# A nanobody against a TipAS antibiotic-recognition domain

Target, a bacterial TipAS antibiotic-recognition domain-containing protein: MNRNIEPFDDKAYEEEAHRRWGDTPAWKESRRRTASYGPKDWEAIKKEADGIVRAMADLQATGADPTSPPAMDLADQYRRHIDRWFYPCSREIHAQLGTMYVEDPRFAATYEKYRPGLAVFVRDAIHANARRG

Starting nanobody, numbered sequentially along its chain: EVQLVESGGGVVQPGGSLRLSCAASGSIPSFYIMAWYRQAPGKQRELVALIDRNGGTRSADSVKGRFTISRVNAKDTVYLQMNSLRPEDTALYYCYMMSYGPGPFLDYWGQGTLVTVSS

Every structure and binding outcome here is a prediction from a modelled interface, not a measurement.

## CDR1 and CDR2

Problem: Is the binder substitution Ser27Phe favourable? In the starting design, this CDR1 serine only grazes target Lys11.

Solution: It is predicted to be neutral. Phe27 finds no lasting contact, so its ring probably adds little.

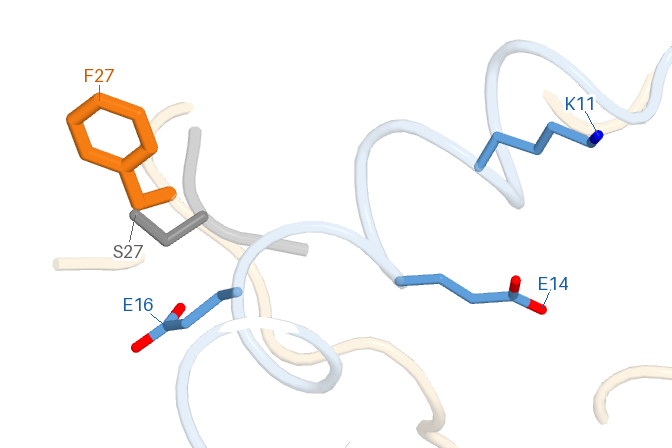
Ser27Phe, with the old side chain gray, the new one orange, and target Lys11, Glu14 and Glu16 blue. Throughout, dashed lines are the polar contacts of just the one model drawn; some don't hold up in repeat predictions, and the text doesn't count them.

Problem: What happens with Ser30Gly/Phe31Gly? Ser30 brushes target His18, and Phe31 rests against target Trp27 and Arg31.

Solution: Predicted binding stays put. Position 31 loses its contacts, but the binder shifts, and its Ile28, Pro29 and Leu47 gain packing that may compensate.

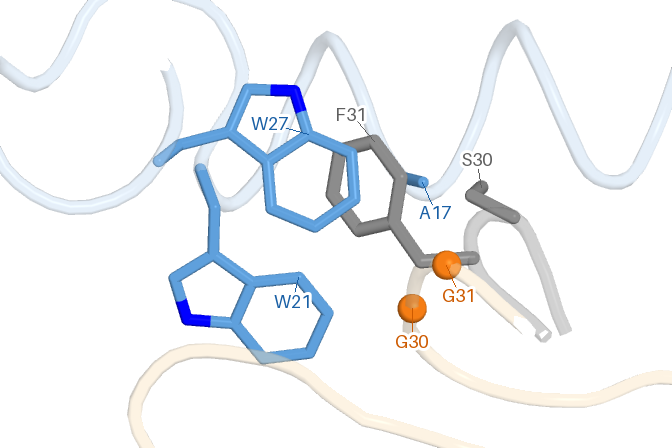
Ser30Gly/Phe31Gly near target Ala17, Trp21 and Trp27, with the old binder overlaid on the new pose.

Problem: Does Phe31Ile/Arg58Glu bind more poorly than the running best? It replaces the same phenylalanine and a CDR2 arginine touching target Pro39.

Solution: Yes, it is predicted to. No reliable pose emerges, so contacts cannot explain the loss, and neither substitution can be singled out.

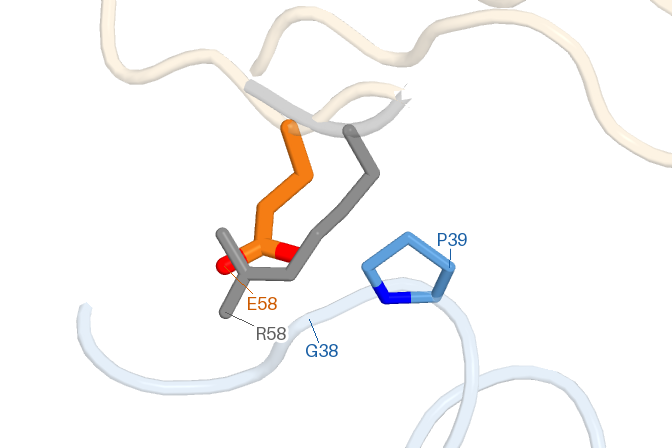
Arg58Glu beside target Gly38 and Pro39.

Problem: Does Phe31His, changing only the ring against target Trp27 and Arg31, weaken binding?

Solution: No, modelled binding looks unaffected. In a shifted pose, His31 hydrogen-bonds to target Arg31, perhaps offsetting the lost packing.

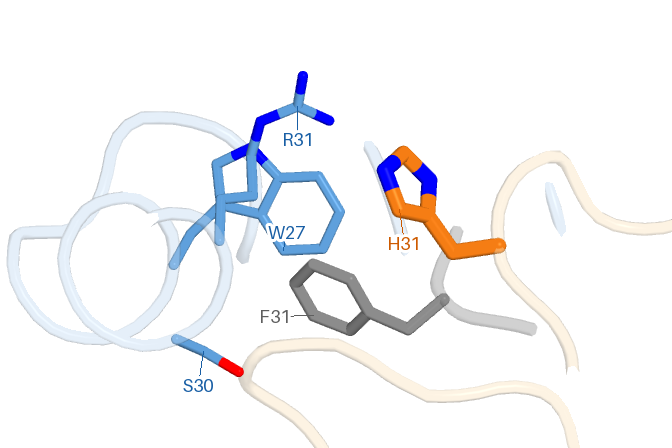
Phe31His with target Trp27, Ser30 and Arg31.

Problem: Consider Ser30Val, at the serine brushing target His18. Does it raise, lower or preserve binding?

Solution: It preserves predicted binding, so the starting design remains the running best. Val30 meets target Tyr13, but the pose moves and CDR3 sheds contacts, plausibly an even trade.

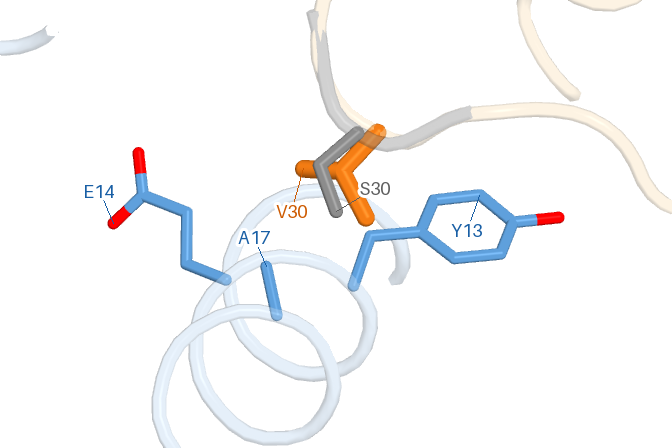
Ser30Val near target Tyr13, Glu14 and Ala17, with the old binder overlaid on the new pose.

## The CDR3 tip

Problem: Is Gly103Trp favourable? This CDR3 glycine lightly touches target Tyr101 and Phe107.

Solution: Yes, the predicted gain is large, and this becomes the running best. The binder repositions, with Trp103 nestled among target Trp21, Ala26, Tyr87, Leu97 and Met100. The broad indole probably fills a largely hydrophobic pocket that glycine, lacking a side chain, cannot.

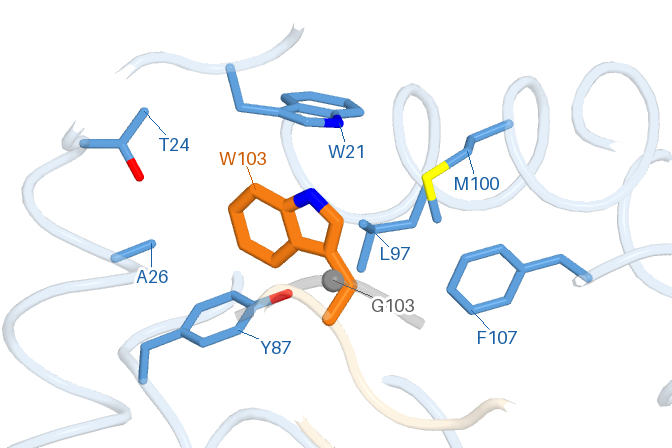
Gly103Trp among target Trp21, Tyr87, Leu97 and Met100, with the old binder overlaid on the new pose.

Problem: What happens on adding Phe105Trp? Phe105 lies against target Ile45, Ala49, His81 and Phe86.

Solution: Predicted binding decreases. Trp105 contacts target Ala49, Val53 and Thr110, while binder Trp103 loses target Ala26 and Tyr87. The larger ring may disturb the loop's fit.

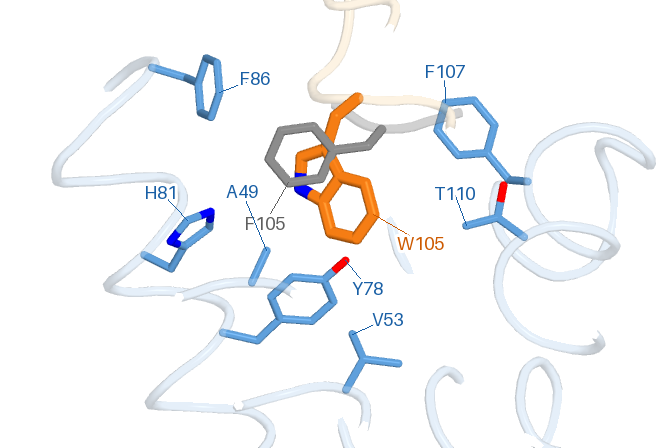
Phe105Trp with target Ala49, Val53, Phe86 and Thr110.

## Around the rim

Problem: Does Ile28Tyr bind more poorly than the running best? This CDR1 isoleucine just reaches target Asp10.

Solution: Yes, far more poorly in the prediction. Tyr28 only skims target Asp10 and Tyr13. The harm may be indirect, since binder Tyr96 loses its hydrogen bond to target Lys46 and binder Trp103 changes some partners.

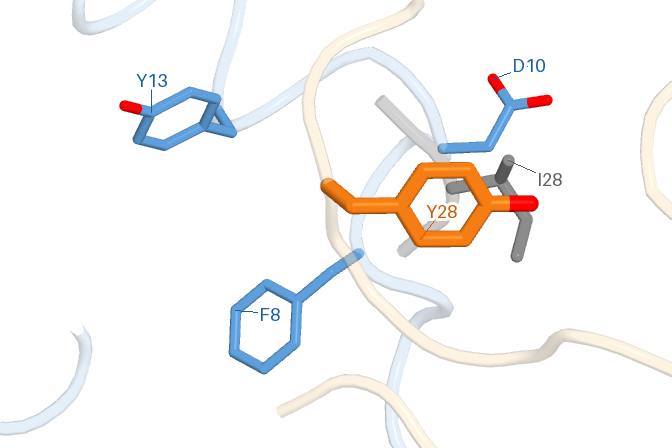
Ile28Tyr near target Phe8, Asp10 and Tyr13.

Problem: Does Arg53Met, at a CDR2 arginine with no persistent target contact, weaken binding?

Solution: Yes, computed binding falls sharply. Met53 also finds no partner, but the pose shifts and binder Arg58 loses its salt bridge to target Glu43. Arg53 may support the binding orientation indirectly.

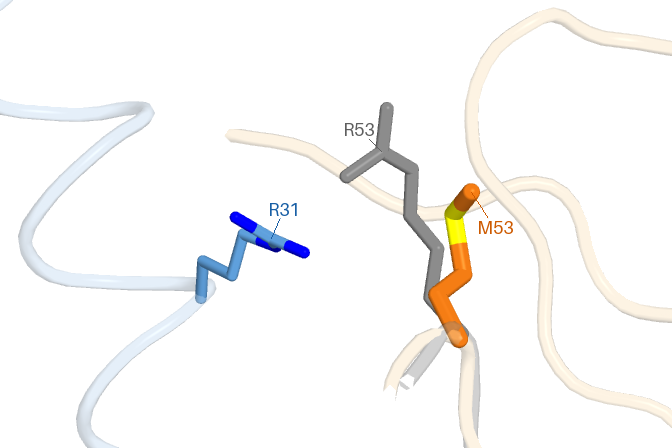
Arg53Met near target Arg31, with the old binder overlaid on the new pose.

Problem: Consider Arg58Asp/Asp107Glu. Arg58 touches target Pro39 and Lys40 and forms a salt bridge with target Glu43. Asp107 pairs with target Lys46 and contacts target Thr110. Does binding rise, fall or hold?

Solution: Predicted binding rises, and both substitutions join the running best. Asp58 forms a salt bridge with target Lys40, despite the like charge of nearby target Glu43, and Glu107 keeps the bridge to target Lys46. The new charge pairing may help, but this trial cannot apportion credit.

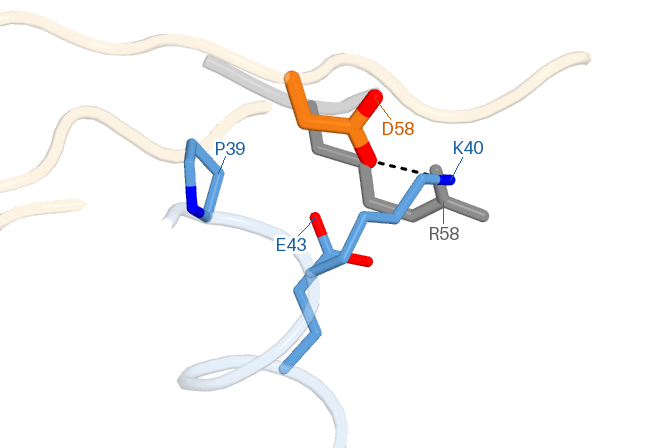
Arg58Asp with target Pro39, Lys40 and Glu43.

Problem: Is Phe31Asp/Asp52Asn favourable? Phe31 leans on target Trp27 and Arg31, and Asp52 of CDR2 on target Pro39.

Solution: No, it is predicted to be unfavourable. Asp31 pairs with target Arg31, and Asn52 hydrogen-bonds to the backbone of target Ala35. However, the binder moves and its Asp58 loses target Lys40, which, with the lost ring packing, may outweigh those gains.

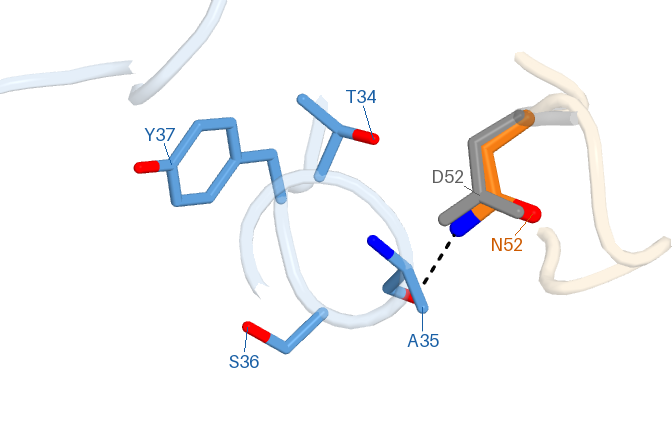
Asp52Asn near target Thr34, Ala35 and Tyr37, with the old binder overlaid on the new pose.

## CDR3 and its neighbouring loops

Problem: What happens with Phe105Gly, which removes the ring touching target Ile45, Ala49 and Phe86?

Solution: Predicted binding increases, making this the running best. Gly105 merely grazes target Phe107 and Thr110. Since tryptophan fares worse than phenylalanine and glycine better, less bulk or a more flexible backbone probably helps the loop settle.

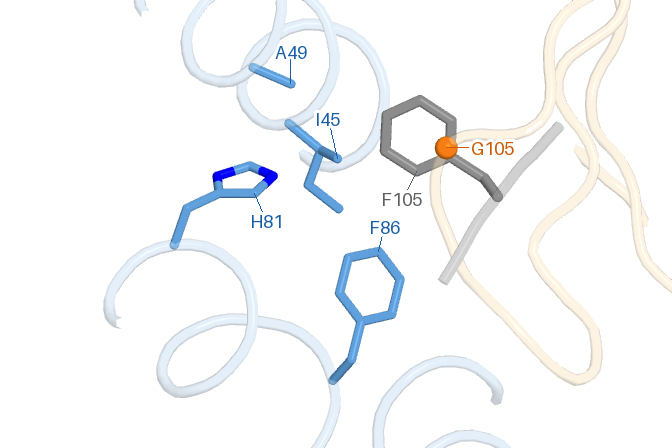
Phe105Gly with target Ile45, Ala49, His81 and Phe86.

Problem: Does Pro29Tyr bind more poorly than the running best? This CDR1 proline has no stable target contact.

Solution: Yes, modelled binding is much weaker. Tyr29 reaches target Tyr13, but the pose changes, separating binder Phe31 from target Trp27 and Arg31, and binder Tyr100 from target Thr34. Proline's rigidity may keep CDR1 in shape.

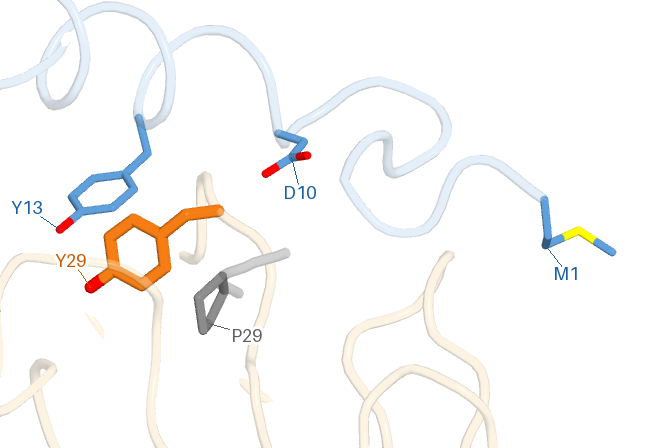
Pro29Tyr near target Met1, Asp10 and Tyr13.

Problem: Does Tyr100Asn weaken binding? This CDR3 tyrosine sits against target Thr34 and Trp42.

Solution: Yes, the predicted loss is large. Asn100 only brushes target Trp27, and in the altered pose binder Met98 also loses target Trp42. A small polar amide probably cannot cover the surface that the ring does.

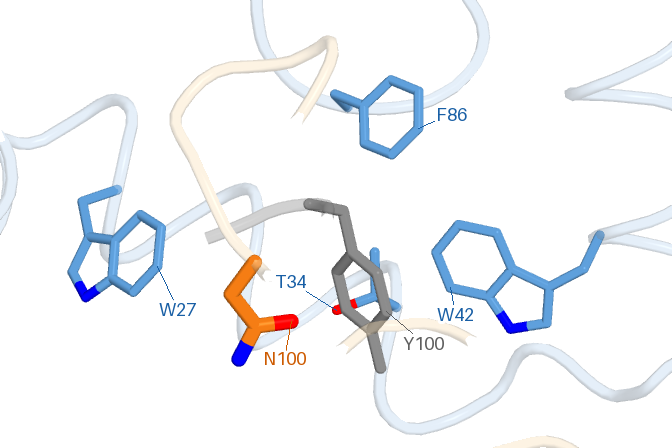
Tyr100Asn with target Trp27, Thr34, Trp42 and Phe86.

Problem: Consider Asn54Leu/Tyr100Leu. Asn54 of CDR2 skims target Ala35 and Tyr37, while Tyr100 contacts target Thr34 and Trp42. Is binding raised, lowered or preserved?

Solution: Predicted binding is greatly lowered. The pose shifts, Leu54 has no steady partner, and Leu100 keeps only target Trp42. This fits a need for a ring at position 100, though either substitution could be responsible.

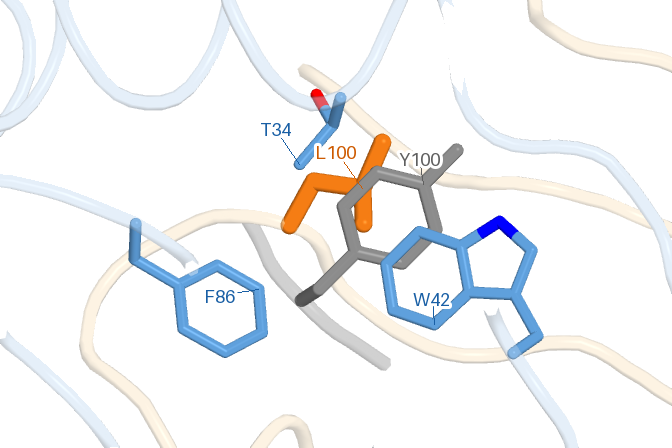
Tyr100Leu with target Thr34, Trp42 and Phe86.

Problem: Is Trp103Asp favourable? Trp103 now lies among target Ala17, Trp21, Leu97, Met100 and Phe107.

Solution: No, it is predicted to be strongly unfavourable. Asp103 retains only target Phe107 as the binder shifts. A short, charged side chain probably leaves the oily pocket unfilled and is costly to remove from water.

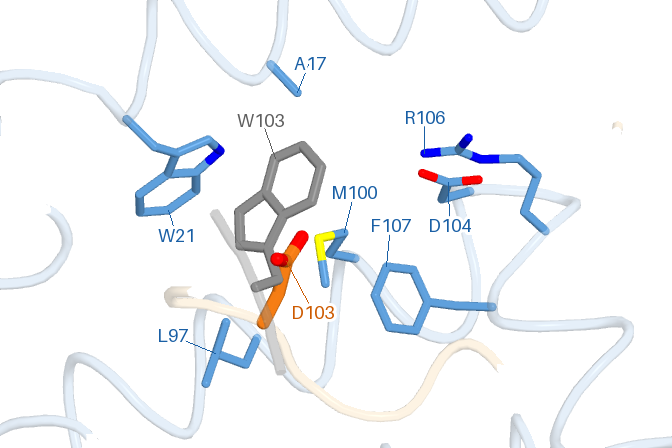
Trp103Asp among target Ala17, Trp21, Leu97, Met100 and Phe107.

Problem: What happens with Pro104Tyr, at the CDR3 proline resting on target Ile82 and Phe86?

Solution: Computed binding drops steeply. Tyr104 touches target Ile45, His81 and Phe86 and hydrogen-bonds to that histidine, so its contacts alone do not explain the loss. The pose moves, suggesting that the compact, rigid proline shapes the loop.

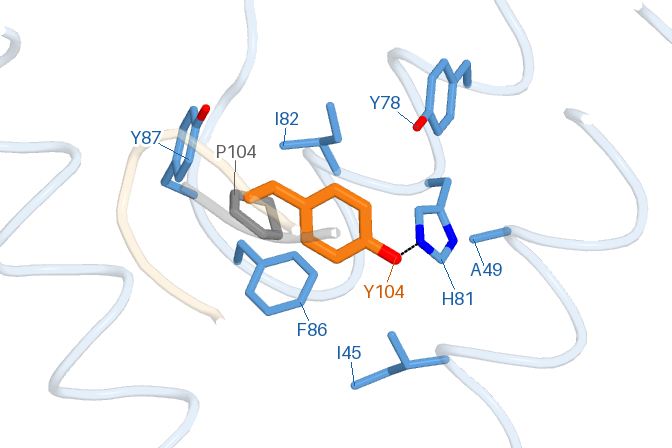
Pro104Tyr with target Ile45, His81, Ile82 and Phe86.

## The whole interface

The overall best design carries Arg58Asp/Gly103Trp/Phe105Gly/Asp107Glu. Its interface is modelled with confidence, and it is predicted to bind far better than the start.

Final sequence: EVQLVESGGGVVQPGGSLRLSCAASGSIPSFYIMAWYRQAPGKQRELVALIDRNGGTDSADSVKGRFTISRVNAKDTVYLQMNSLRPEDTALYYCYMMSYGPWPGLEYWGQGTLVTVSS

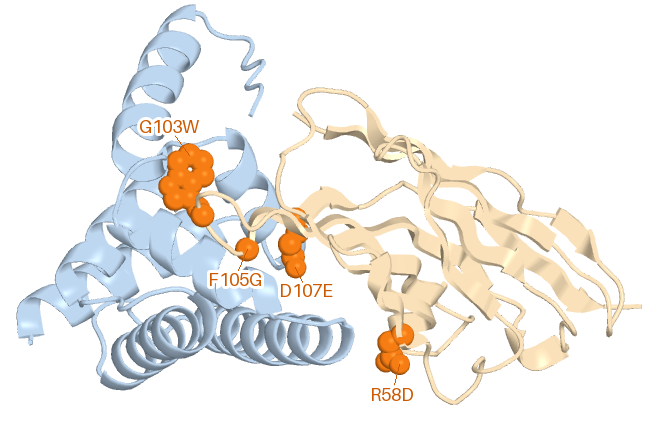
The final complex, with the target pale blue, the binder pale orange, and side chains that differ from the start as orange spheres.

The predictions favour an interface carried by CDR3: a large aromatic at binder position 103 in the pocket lined by target Trp21, Leu97, Met100 and Phe107, a tyrosine at 100 against target Thr34 and Trp42, a proline at 104 and a glycine at 105. They also favour binder Asp58 and Glu107, tested only together, opposite target Lys40 and Lys46.

Binder positions 27, 30 and 31 tolerate some substitutions without predicted gain. The predictions argue against small polar residues at 100 or 103, extra bulk at 104 or 105, tyrosine at 28 or 29, and methionine in place of Arg53. A new contact is worth judging alongside what the rest of the interface loses.